User: How does a minibinder cover a site where exposed hydrophobic side chains lie between positively charged lysines and arginines? The target is the protein component of ribonuclease P from Pseudomonadota.

Target sequence: MSQKFPKSARLLNAHDYSQVFNNCSIRAGSTAGTVLALPVSDDRSRLGIIVAKKNVRLATDRNRIKRLVREYFRNHPLSASMSLVFMAKRGAGTLSNADVTGDLDRLWRKLNHKHPQIRFENDQ

Starting binder: DDDNFKVYNLMMTVPEDKVDEAKEYMKNKFKEKGIITDETEPEADIFPAEDDGKVEVLLYVLQ

Folding the sequences together gives this model.
């Protein structure tokens, strides 16, 4: 798809989500949510966000969590390209912005550690 | 541990007025495969489809 029609850095349809669900090799959990990740050969990562009403009842909290996750993804590149699905857990809406961001820090550390192409001795 | 989980999922493209039927159909497929019981309510998300008047329904359960 050309750059004149900008691609979202988001998973766009049910097929994209299903590909991550069926093929992910990296899974990480935190209090705010879980992440499923599928390493890809593309030159960029893509993000899907699921904040189910039964887990986060208030629409303002659902929108807040989505914004926090999207902003975090944009500002914190992963060490290698992955398609990700973030799934909010029950009660995530009660967490402060700082608590959610702290959980995202923990999740990103797990993702970067678990990626098979991350090298401990990568140079320098 | 909390990093060891699976997500089972199914998807269908259906007319917008058939979303509830699609969810029930896919829920029954999960039951037939022994993935869920009658008391389980899988999560669902709806996406636009390429065809006008249709949507993509994604049904999934985290275990």
């Amino acid at each position: 798809m050309s750059q004149k029609f900008p691609k979202s850095a988001r998973l766009l349809n049910a097929h994209d989500y299903s590909q991550v669900f069926n093929n992910c090799s990296i899974r990480a959990g935190s209090t705010a949510g879980t992440v499923l990740a599928l390493p890809v050969s593309d030159d960029r990562s893509r993000l899907g966000i699921i904040v189910a009403k039964k887990n986060v009842r208030l629409a303002t909290d659902r929108n807040r969590i989505k914004r926090l996750v999207r902003e975090y993804f944009r500002n914190h590149p992963l060490s290698a390209s992955m398609s990700l699905v973030f799934m909010a857990k029950r009660g995530a809406g009660t967490l402060s912005n700082a608590d959610v961001t702290g959980d995202l820090d923990r999740l990103w550390r797990k993702l970067n550690h678990k990626h098979p192409q991350i090298r401990f001795e990568n140079d320098q | 541990d909390d990093d060891n989980f699976k997500v089972y999922n199914l998807m269908m493209t259906v007319p917008e007025d058939k979303v509830d039927e699609a969810k029930e159909y896919m829920k029954n497929k999960f039951k037939e495969k022994g993935i869920i019981t009658d008391e389980t309510e899988p999560e669902a998300d709806i996406f636009p489809a390429e065809d006008d008047g249709k949507v993509e329904v994604l049904l999934y359960v985290l275990q």

Advisor: It has to accommodate both kinds of chemistry. The binder's strands lay V7, F47, L58 and Y60 across a target patch that includes Y17, F21, L36 and I50. Binder D3 pairs with target K110 and K114, and binder E43 with target K54. All structures and outcomes here are computed, with no experimental confirmation. Each mutant is compared with the parent sequence, meaning the best design so far.

User: What does E43->R do?

Advisor: Predicted affinity decreases. In the second strand, E43 touches target A52 and forms a salt bridge with K54. The mutant cannot be placed reliably, but repulsion between arginine and that lysine is a plausible cause.

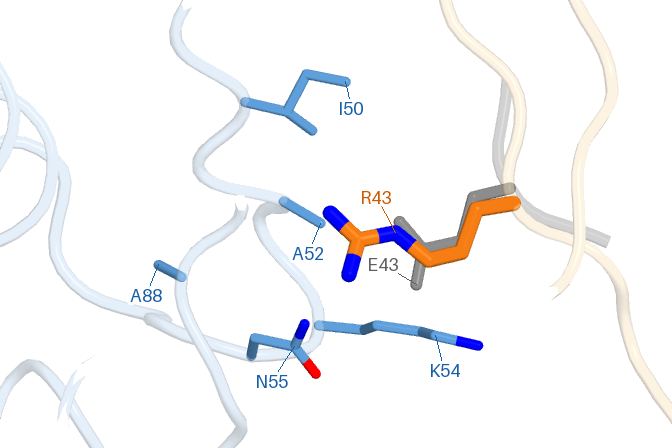
E43->R near target A52 and K54, with the old side chain gray, the new one orange and target residues blue. Each close-up shows one of several predicted models, with close polar atoms joined by dashes; only those that persist from model to model count as bonds in the text.

User: And F47->R, on the same strand?

Advisor: It is computed to be unfavorable. F47 rests against target L12, N13, A14 and Y17, a largely nonpolar spot that probably suits a charge poorly. The arginine's own contacts are uncertain.

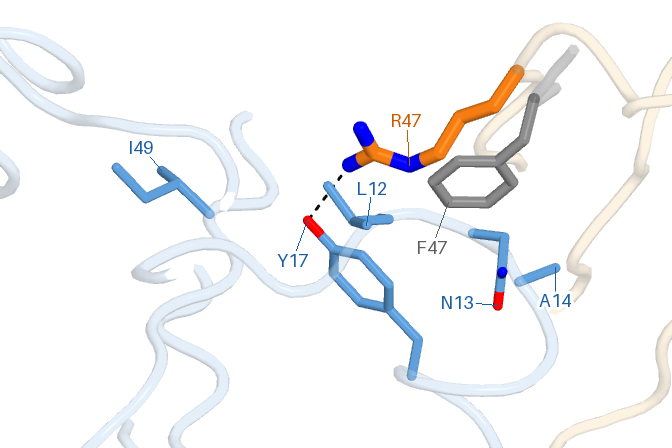
F47->R beside target L12, N13, A14 and Y17.

User: What about F5->W with Y60->W?

Advisor: Predicted affinity is about unchanged, so neither is kept. Loop residue 5 still touches target R27, T34 and L36, and third-strand residue 60 still meets F21, I50 and M87. The backbone hydrogen bond to R27 disappears, as do binder D3's contacts with target A28, G29 and K110. The contacts do not explain why this costs so little.

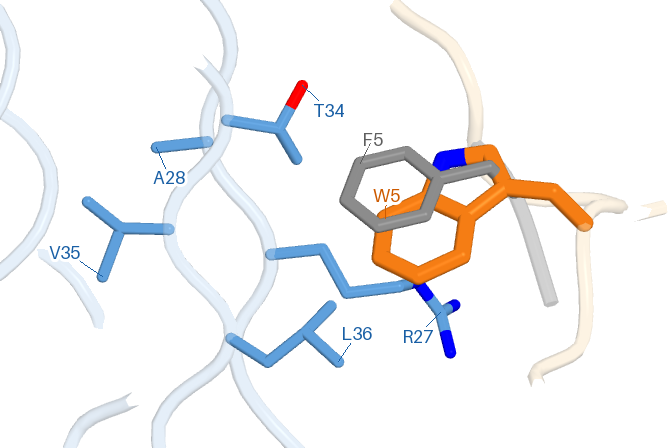
F5->W near target R27, T34 and L36.

User: What happens with D2->E in the N-terminal loop?

Advisor: Predicted affinity increases, and E2 enters the parent sequence. D2 only grazes target G29, whereas glutamate settles against it and forms salt bridges with R106 and K110. The extra methylene seems to supply the reach.

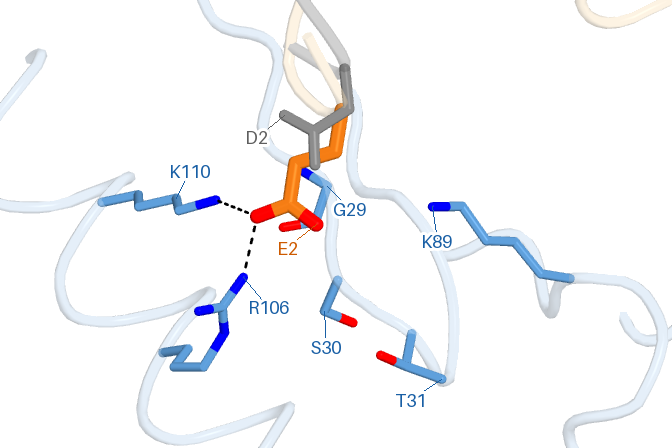
D2->E near target G29, R106 and K110.

User: Suppose E2->D is combined with L58->F?

Advisor: The pair is computed to be unfavorable. Residue 2 trades target R106 and K110 for K89. In the third strand, F58 adds target S18 and F21 to leucine's contact with Y17, while binder F47 loses target L12. This mutant alone cannot separate the two effects.

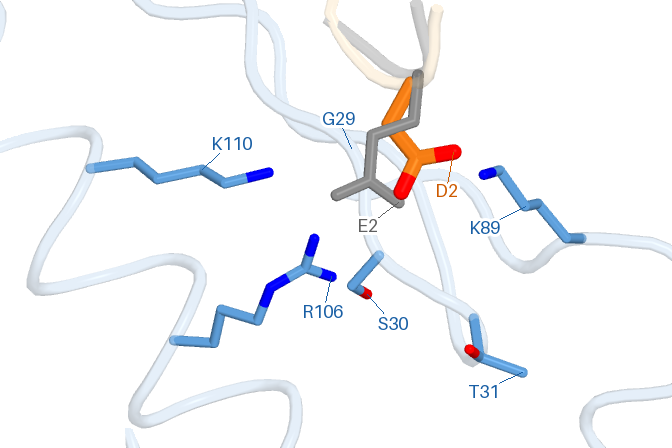
E2->D near target K89, R106 and K110.

User: How does F47->V fare?

Advisor: Predicted affinity decreases. Valine keeps target A14 and Y17 but misses L12 and N13, and binder N9 loses its hydrogen bonds to target S18 and N22. Despite some new packing elsewhere, a small hydrophobe appears unable to replace the ring.

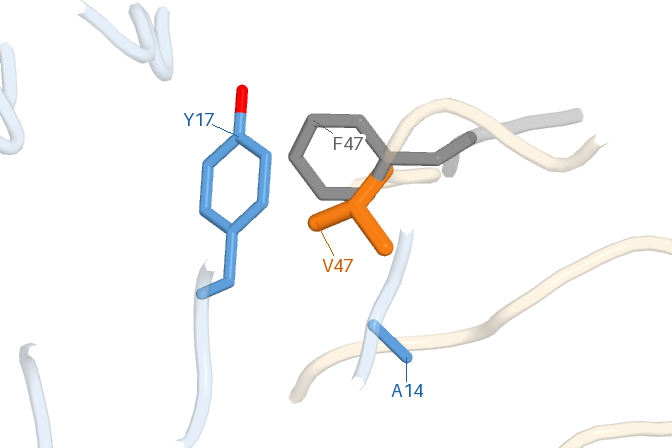
F47->V beside target A14 and Y17, with the old binder laid onto the new pose.

User: And E56->Q, in the third strand?

Advisor: It is computed to be neutral, and E56 stays. Both side chains touch target A14 and hydrogen bond to its backbone, which suggests the charge is dispensable.

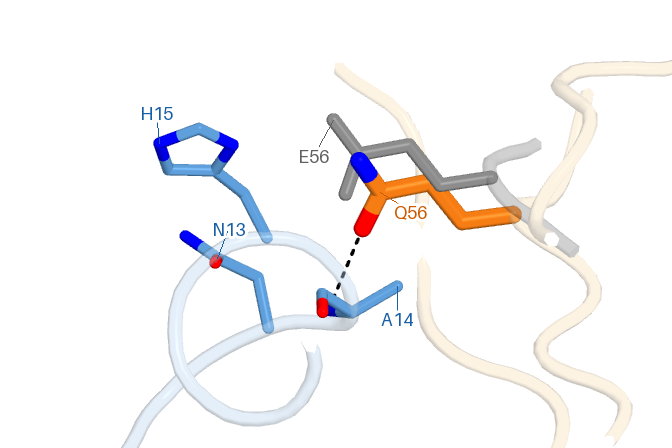
E56->Q near target N13, A14 and H15.

User: What does E43->D give?

Advisor: This replacement is computed to be favorable and is carried forward. Aspartate gives up target A52 but keeps the salt bridge to K54. A shorter side chain may sacrifice less flexibility on pairing, though the contacts show no clear cause.

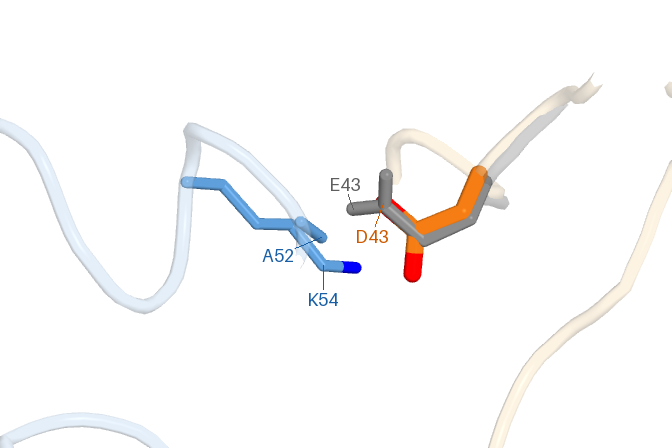
E43->D beside target A52 and K54.

User: And nearby, D45->E?

Advisor: Predicted affinity increases, so E45 joins the parent sequence. Aspartate hardly reaches target I50, while glutamate lies against it, probably thanks to its longer aliphatic stem. Binder L58 also gains target F21, although F47 slips off target L12.

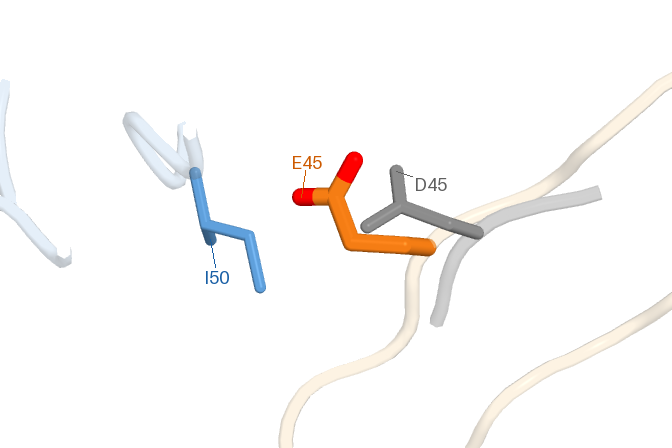
D45->E beside target I50.

User: What about E2->S together with F47->H?

Advisor: Predicted affinity decreases sharply. Serine makes no lasting contact, forfeiting the salt bridges to target R106 and K110, and binder D3 also lets go of K110. Histidine retains target N13, A14 and Y17 but is more polar than phenylalanine. Either replacement could contribute.

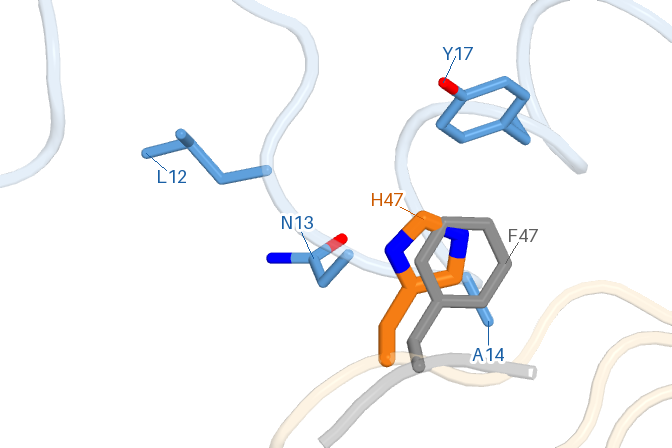
F47->H near target N13, A14 and Y17.

User: How does E56->R compare with the parent sequence?

Advisor: It is computed to be strongly unfavorable. Arginine still touches target A14 but loses the hydrogen bond to its backbone, and binder N9 and M11 lose target S18 and H15, respectively. Glutamate and glutamine both offer an acceptor oxygen, so its absence is a likely cause, perhaps compounded by the positive charge.

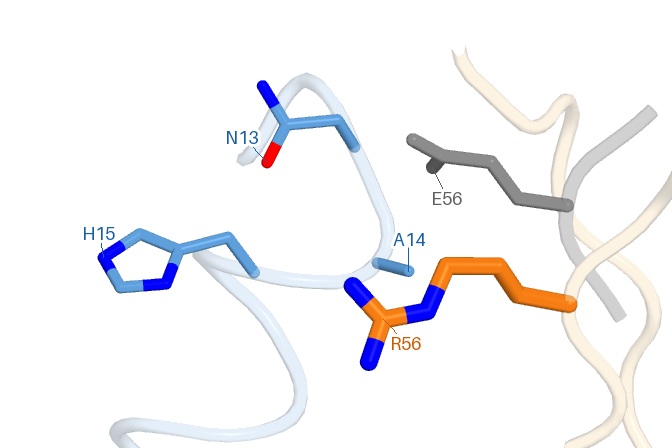
E56->R near target N13, A14 and H15.

User: What of F47->D with L58->F?

Advisor: Predicted affinity decreases steeply, and no dependable binding arrangement emerges. In the parent sequence both positions touch target Y17. Burying a carboxylate there may be costly, but its effect is not isolated.

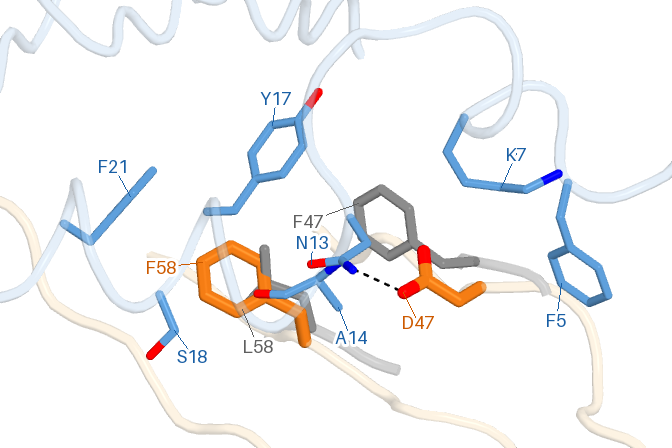
L58->F and F47->D near target A14, Y17, S18 and F21.

User: And E2->D by itself?

Advisor: It is computed to be unfavorable. Aspartate again keeps target G29 and pairs with K89 instead of R106 and K110. The charge is identical, so which partners the acid can reach seems to matter.

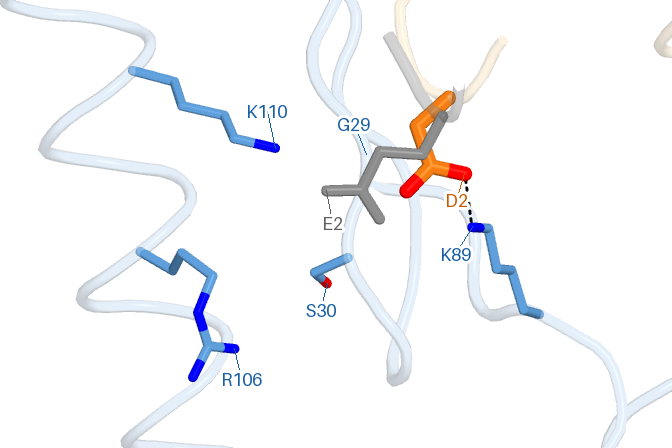
E2->D among target G29, K89, R106 and K110.

User: What does L58->Y do?

Advisor: Predicted affinity decreases greatly. Tyrosine adds target A14 and S18 to leucine's contacts with Y17 and F21, while binder N9 stops packing against S18. The larger ring may crowd the interface or bury its hydroxyl without a partner. Touching more need not mean fitting better.

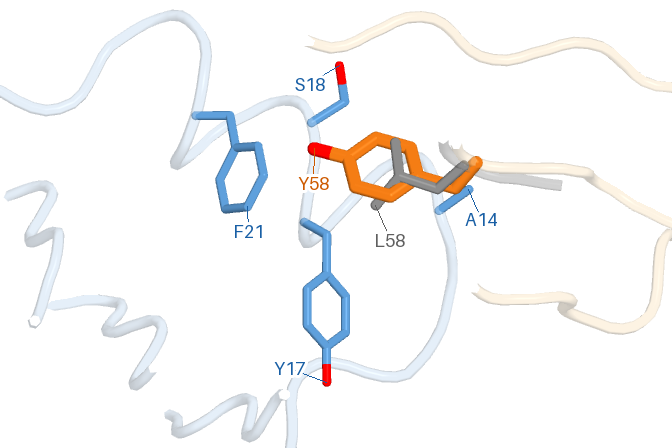
L58->Y beside target A14, Y17, S18 and F21.

User: And L10->K, in the first strand?

Advisor: Predicted affinity holds roughly steady, and L10 is retained. Neither side chain consistently touches the target, which fits that result.

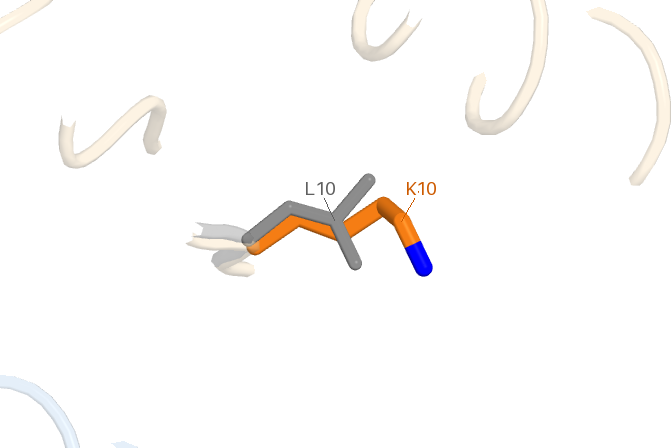
L10->K, with no target residue close enough to be drawn.

User: What happens when D3->L accompanies F47->Q?

Advisor: The mutant is computed to be highly unfavorable, and its placement is unresolved. Leucine cannot reproduce D3's salt bridges to target K110 and K114 or its hydrogen bond to the G29 backbone. Glutamine also removes the ring beside target Y17, so the loss may have either source.

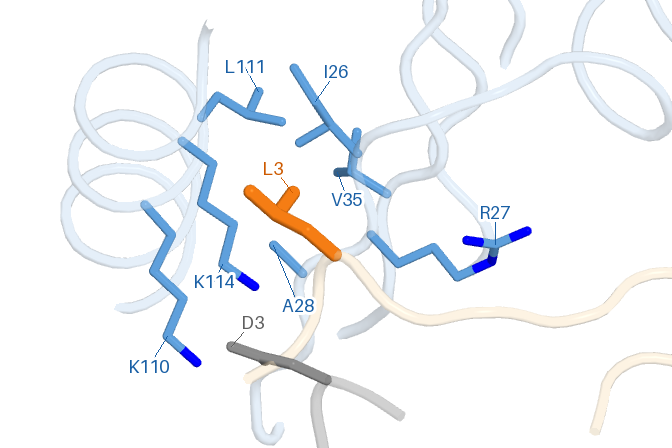
D3->L near target A28, K110 and K114, with the mutant laid onto the earlier design's pose.

User: How about Y60->W alone?

Advisor: Predicted affinity decreases. Tryptophan keeps target F21 and I50 but loses M87, and binder E45 comes away from I50. The earlier neutral pair containing W60 had D45, so the cost of the bulkier ring may depend on its neighbors.

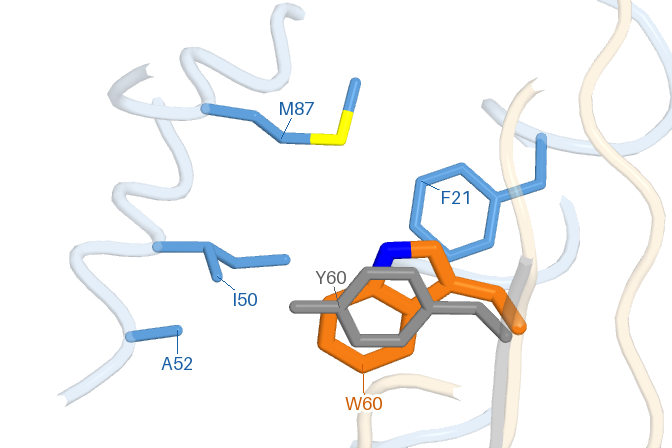
Y60->W near target F21, I50 and M87.

User: And D3->Y with E56->Y?

Advisor: There is a large decrease in predicted affinity, and the new contacts cannot be assigned with confidence. The replacements remove the carboxylates that engage target K110, K114 and the A14 backbone. Both losses plausibly matter, in unknown proportion.

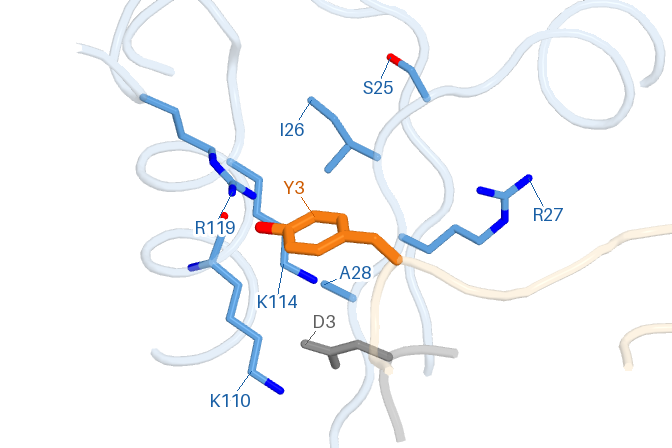
D3->Y near target R27, K110 and K114, with the mutant laid onto the earlier design's pose.

User: What do M11->T and F30->L do together?

Advisor: They are computed to be favorable, and both are kept. In the first strand, threonine retains target A14 but drops methionine's contact with H15. Helix residue 30 has no regular target contact before or after. Binder V7 gains target M87 and F47 regains target L12, hinting at better seating of the sheet, though neither replacement can be credited alone.

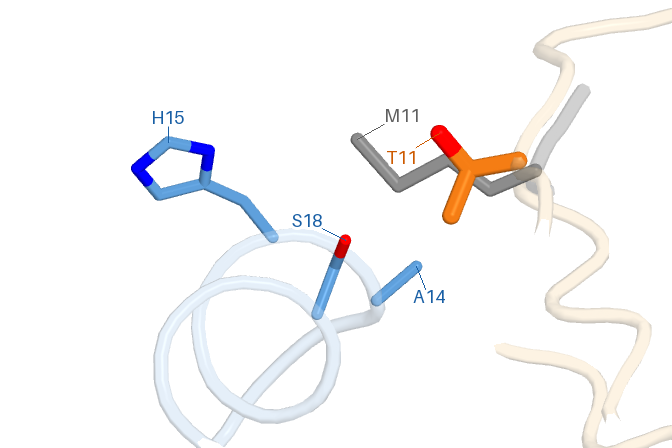
M11->T near target A14, H15 and S18.

User: Which design ranks highest overall?

Advisor: The one carrying D2->E, M11->T, F30->L, E43->D and D45->E. Its predicted affinity is far above that of the start, and its interface is modelled with confidence.

Final binder: DEDNFKVYNLTMTVPEDKVDEAKEYMKNKLKEKGIITDETEPDAEIFPAEDDGKVEVLLYVLQ

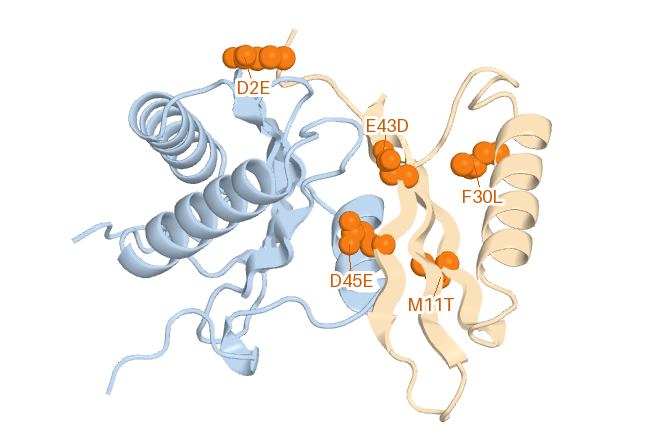
The whole final complex, with the target pale blue, the binder pale orange and side chains that differ from the start as orange spheres.

User: So what does this target want from a binder?

Advisor: The predictions favor a closely fitted hydrophobic center. Binder F47 covers target L12 through A14 and Y17, L58 meets Y17, and Y60 meets F21, I50 and M87. Binder F5 and V7 extend that surface, with N9 hydrogen bonding alongside.

Around it, they favor acids of the appropriate length: binder E2 for target R106 and K110, D43 for K54, and E45 against I50. Binder D3 pairs with target K110 and K114, though it is never varied alone. Position 56 appears to need an acceptor for the target A14 backbone, either glutamate or glutamine. Binder T11 and L30 are supported only as a pair.

The predictions argue against arginine at binder positions 43, 47 or 56, a shorter acid at 2, valine at 47, tyrosine at 58 and, with E45 present, tryptophan at 60.